# Reshaping a nanobody against an ester cyclase

Our target is an ester cyclase from the Terrabacteria group.

The target sequence: MIASADVSVVRQMIERAFNAGDLSAVDELLSPEAVDHQEQPGVNFPAHLKGVISMLRAAFPDLHFEIQHLMADGEIVAMNSVMTGTHLGPMRDLPATGRPVQVRHMHFVRVVEGRGTELWHLWDTPGLMRQLTAPAPV

The starting nanobody, numbered sequentially like the target: DVQLVESGGGLVQPGGSLRLSCAASESFIGDAVMAWYRQGPGEQRELVAVISDDGSAIYADSVKGRFTISRDNAKNMVYLLMSNLRPEDTAVYYCNRFLSEPWGQGTQVTVSS

Every structure and binding outcome here comes from prediction, and nothing has been measured.

## S56R

S56R is likely beneficial for binding, relative to the starting design. In CDR2, the serine only grazes target T133, while the longer arginine hydrogen-bonds to its backbone. Binder Y37 also gains a hydrogen bond to the backbone of target R92. These bonds plausibly explain the gain, and this becomes our working design.

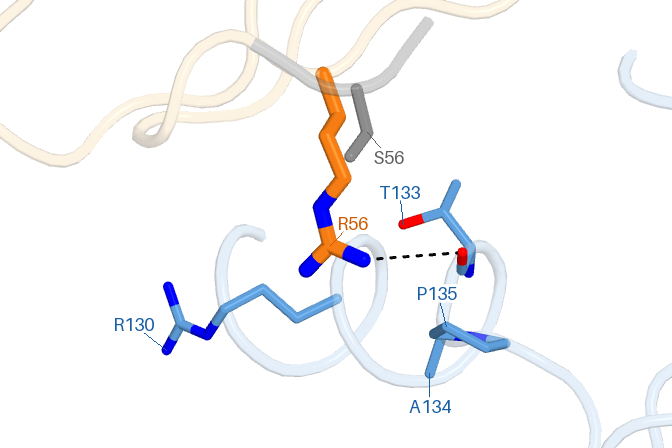
S56R near target R130 and T133, with the old side chain gray, the new one orange and target residues blue. The close-ups each come from a single predicted structure, whose polar contacts are dashed; some don't hold up in repeat predictions, and the text doesn't count them.

## D53Q + D54W + L99W

D53Q + D54W + L99W likely disfavors complex formation strongly. No reliable pose emerges. In the working design, binder D53 forms a salt bridge with target R130, and L99, in CDR3, nestles against target M55, M91, R92 and W123. Lost charge or added bulk could be responsible, and we keep none of the three.

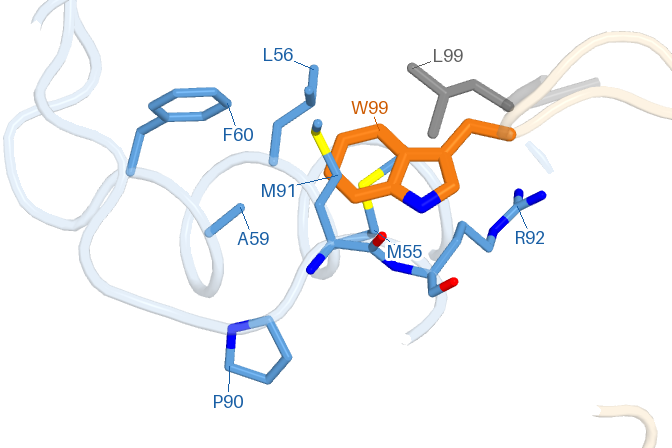
L99W laid onto the earlier pose, near target M55, M91 and R92.

## D31N + I58L

The binder bearing D31N + I58L is predicted to engage the target more tightly than the working design. In CDR1, residue 31 just brushes target P126 either way. In CDR2, leucine keeps isoleucine's contacts with target L94 and T133 and adds M129 and L132, so its shape may suit this hydrophobic patch better. But the pose also shifts, costing binder Y37 its hydrogen bond, and neither replacement is isolated. We carry both forward.

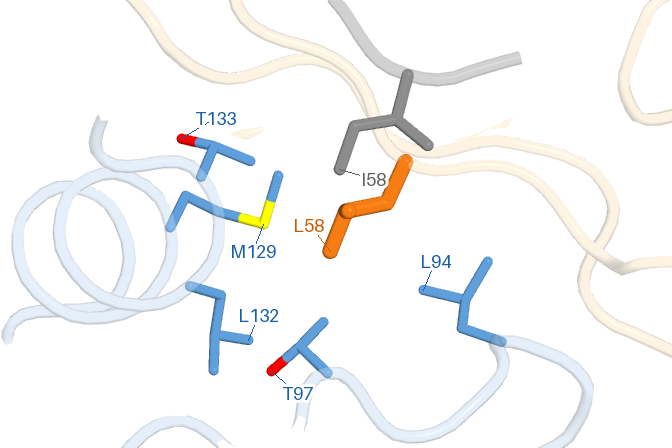
I58L among target L94, M129, L132 and T133.

## R56N + Y59V

Following R56N + Y59V, the modelled complex shows impaired binding. Binder R56 now hydrogen-bonds to the backbone of target R130 and rests on T133, whereas asparagine scarcely reaches T133. Next to binder L58, valine loses tyrosine's light touch on target L94 and P95, and L58 itself lets go of target L132. Either replacement could be the cause, and we drop both.

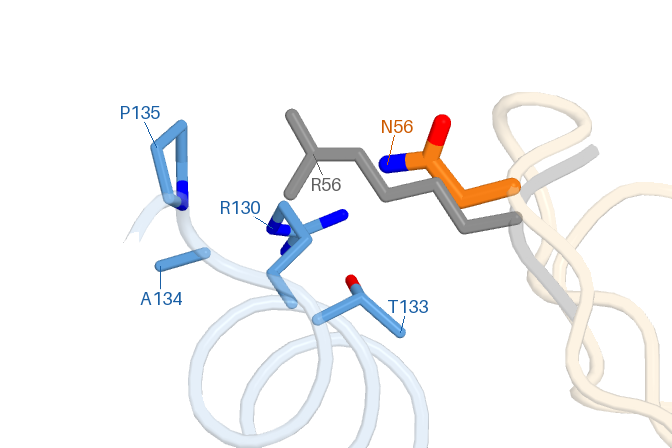
R56N beside target R130 and T133.

## S52M + R56L

S52M + R56L is likely highly detrimental to binding. The small serine in CDR2 lies against target M129, where methionine may not fit, and leucine cannot make arginine's side-chain hydrogen bond. Without a dependable pose these remain guesses, and the working design stands.

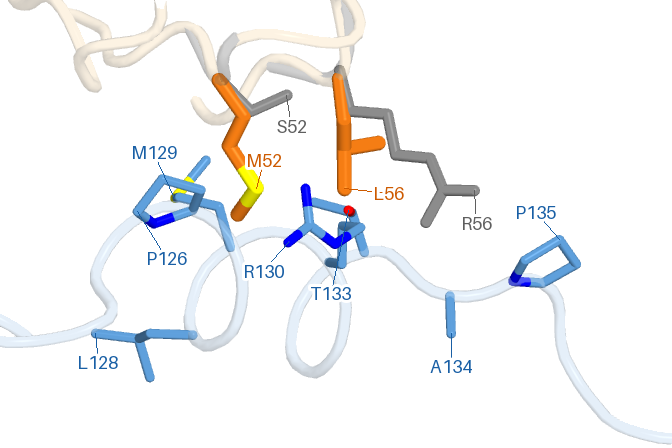
S52M + R56L laid onto the earlier pose, near target M129, R130 and T133.

## L99Y

L99Y likely leaves complex formation about unaffected. Leucine packs against target M55 and W123, while tyrosine keeps W123 and trades M55 for T125. That looks like an even exchange, so we stay with leucine.

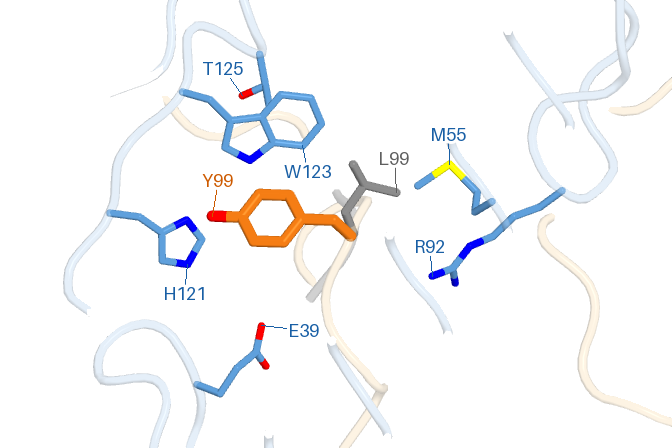
L99Y near target M55, W123 and T125.

## S100A + E101D

The binder bearing S100A + E101D is expected to engage the target about as tightly as the working design. In CDR3, residue 100 skims target E39 either way. Aspartate 101 preserves the hydrogen bonds to target E39 and H48, but loses packing on V43 and H48 and puts its negative charge near E39. Those apparent costs do not show in the outcome. Neither replacement is kept.

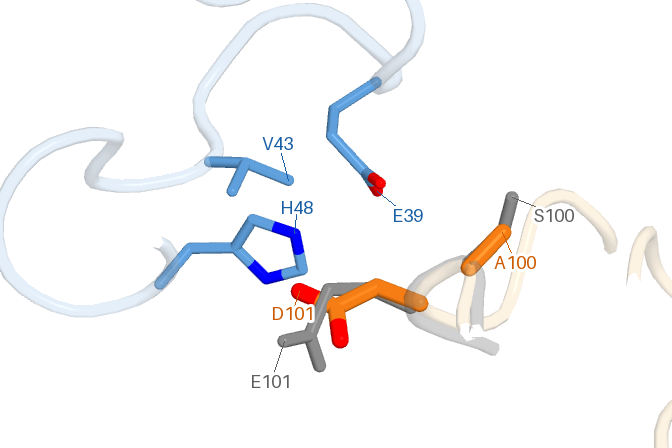
S100A + E101D near target E39, V43 and H48.

## N31I + F98S

Following N31I + F98S, the complex shows severely impaired predicted binding. No trustworthy pose is found. Binder N31 has little contact to lose, but F98, in CDR3, leans on target M91, and serine offers almost no hydrophobic surface. We may suspect the missing ring, although this pair cannot prove it. We discard both.

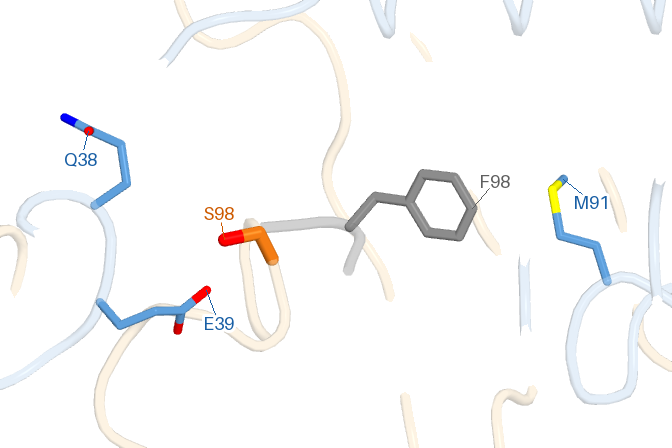
F98S laid onto the earlier pose, near target Q38, E39 and M91.

## R56K + L58F + L99F

R56K + L58F + L99F is likely detrimental to binding. Phenylalanine 99 leaves target M55 and spreads over M91, W123, T125 and L128. Meanwhile the pose shifts, binder residues 56 and 58 lose all steady contact, and binder V50 leaves target L94 and M129. Releasing so much of CDR2 probably outweighs the new CDR3 packing, and we keep the working design.

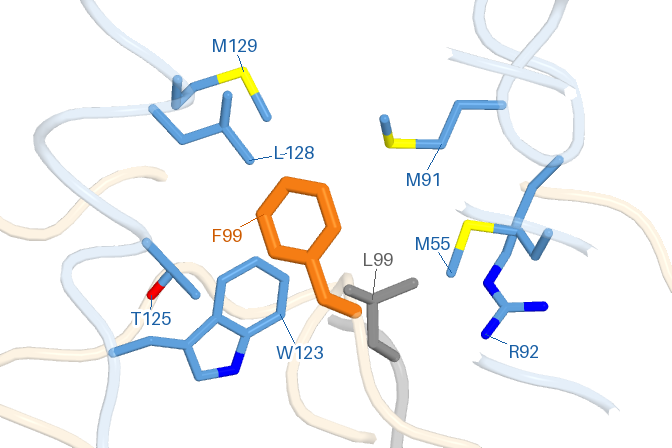
L99F among target M91, W123, T125 and L128.

## Y59T

Y59T likely disfavors complex formation strongly. The tyrosine hardly touches target L94 and P95, so its own contacts explain little. But look at the neighbors: with threonine the pose shifts, binder L47 loses a backbone hydrogen bond to target D93, and binder V50 and L58 lose target L94 and L132, respectively. Tyrosine may help position this face of the nanobody, and it stays.

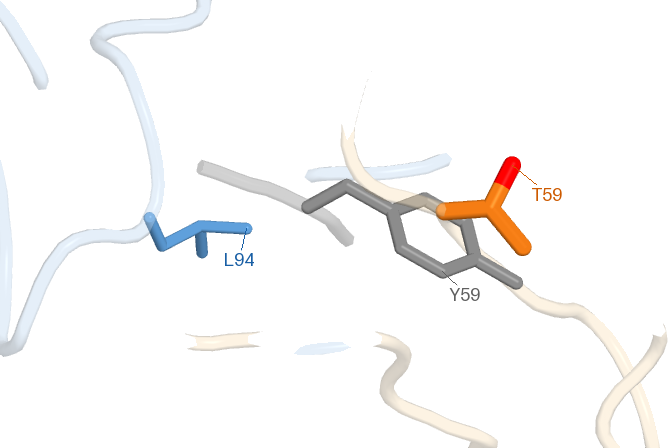
Y59T near target L94.

## L58M + L99V

The binder bearing L58M + L99V is predicted to engage the target less tightly than the working design. Valine 99 retains target M55 and W123 and adds a backbone hydrogen bond to R92. In the shifted pose, methionine 58 holds target L94 and T133 but misses M129 and L132. That thinner packing may be the cost, and we take neither replacement.

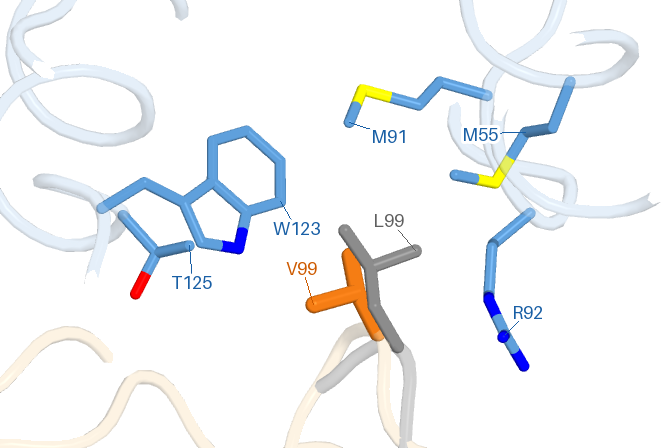
L99V near target M55, R92 and W123.

## D54S

Following D54S, the modelled complex shows essentially unchanged binding. This CDR2 aspartate only grazes target R130, and serine makes no lasting contact. The charge seems to contribute little from that distance. We keep aspartate.

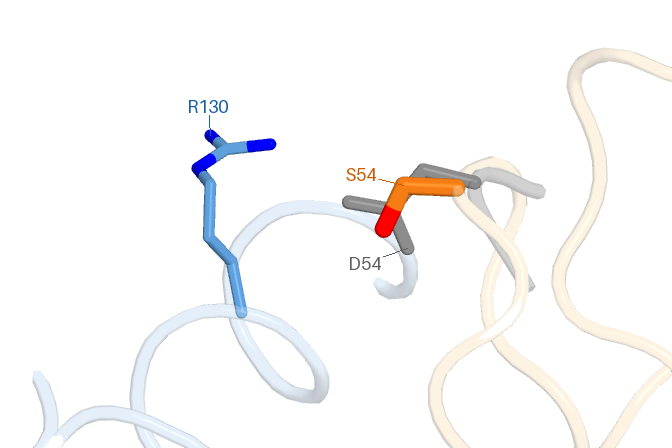
D54S near target R130.

## R56G

R56G is likely about neutral for binding. Glycine gives up the hydrogen bond to target R130 and scarcely touches T133, while binder D54 settles against R130. That may compensate, but it warns us against treating the arginine as essential despite its earlier gain. The working design keeps R56.

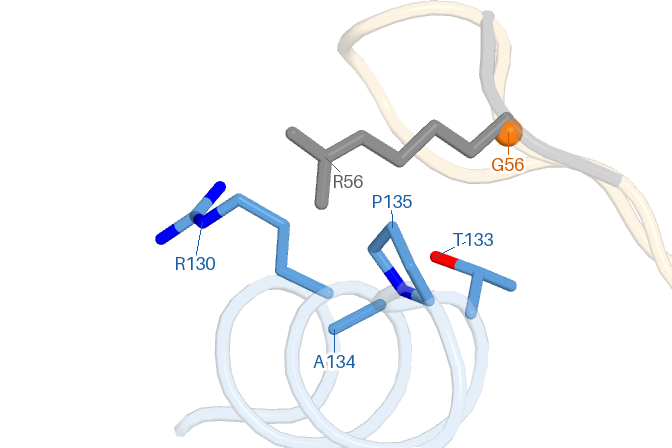
R56G near target R130 and T133.

## Y59W + F98Y

Y59W + F98Y likely disfavors complex formation. Tyrosine 98 keeps target M91, hydrogen-bonds to its backbone and adds packing on L94 and M129. Tryptophan 59, however, makes no steady contact, and binder L58, A60 and D61 lose target L132, D93 and P95, respectively. This echoes the other steps that remove Y59, though we cannot separate the two effects. Both are left behind.

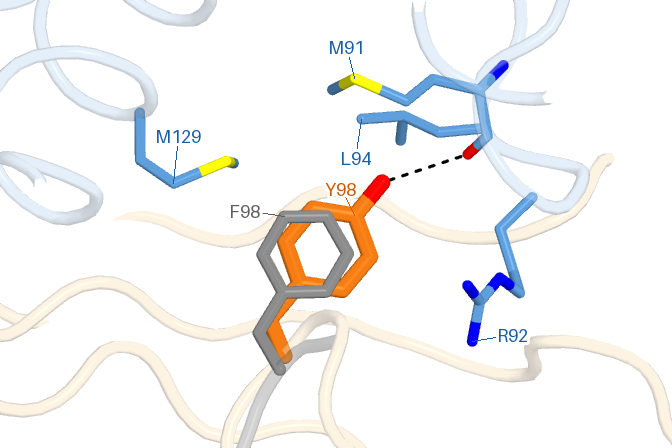
F98Y near target M91, L94 and M129.

## A32E

The binder bearing A32E is predicted to engage the target more tightly than the working design. Neither side chain at this CDR1 position touches the target steadily, so the contacts offer no explanation. We carry E32 forward.

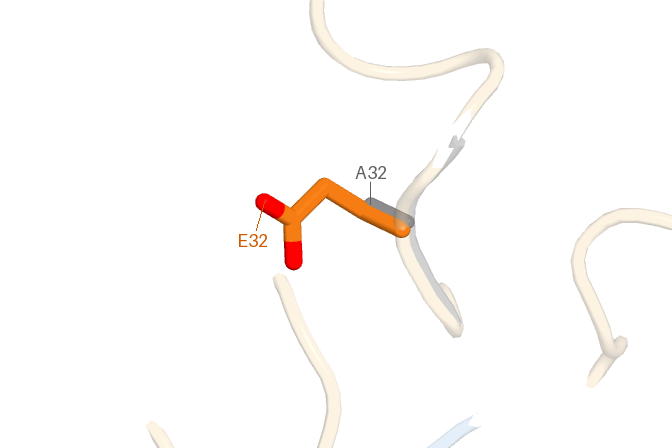
A32E, with no target residue close enough to be drawn.

## F28Y + D54E + L99Y

Following F28Y + D54E + L99Y, the modelled complex shows improved binding. In CDR1, residue 28 stays clear of the target. Glutamate 54, one carbon longer than aspartate, packs on target R130 and forms a salt bridge with it, as binder D53 loses its own. Tyrosine 99 again trades target M55 for T125.

Elsewhere, binder R56 packs on target M129 and R130, binder R97 gains a salt bridge with target E39, and binder L58 leaves target L94. L99Y alone looked neutral earlier, which makes glutamate's reach an attractive explanation, but nothing isolates it. We keep all three.

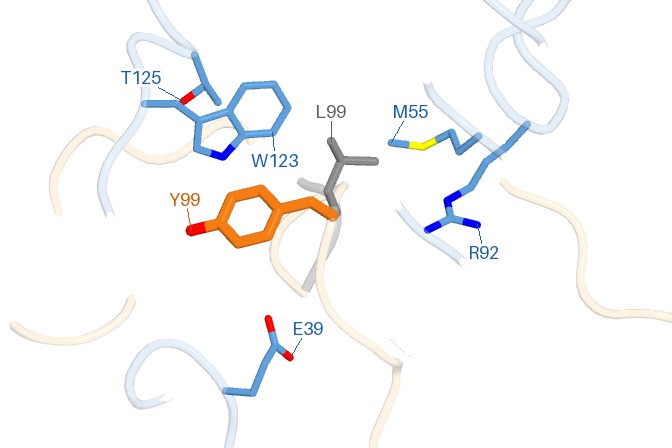
L99Y near target M55, W123 and T125.

## The resulting design

The best design overall carries F28Y + D31N + A32E + D54E + S56R + I58L + L99Y. It is predicted to bind far better than the start, with a confidently modelled interface.

Its sequence: DVQLVESGGGLVQPGGSLRLSCAASESYIGNEVMAWYRQGPGEQRELVAVISDEGRALYADSVKGRFTISRDNAKNMVYLLMSNLRPEDTAVYYCNRFYSEPWGQGTQVTVSS

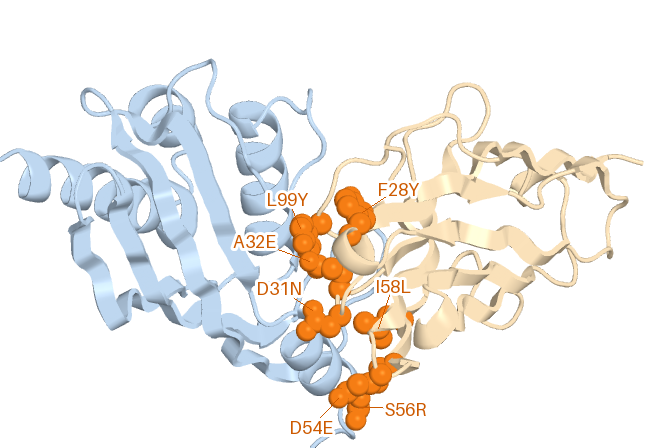
The final complex, with the target pale blue, the binder pale orange and side chains that differ from the start as orange spheres.

## What this target wants

The predictions favor hydrophobic cover for target L94, M129 and L132, supplied by binder L47, V50 and L58, with a small S52 alongside. In CDR3, they favor aromatic F98 against target M55, M91, W123 and T125, with either leucine or tyrosine at binder position 99.

Around that packing, the favored design uses long, charged side chains: binder E54 meets target R130, R97 meets target E39, and E101 hydrogen-bonds to target H48. At binder position 56, arginine is preferred to serine, although glycine does about as well as arginine. Binder Y59 and E32 are favored despite little or no direct contact.

Above all, the predictions argue against replacing binder Y59 or loosening the packing of L58. More tentatively, because those replacements come only in combination, they advise against bulky residues at binder positions 52 and 54, tryptophan at 99, and removing the ring at 98.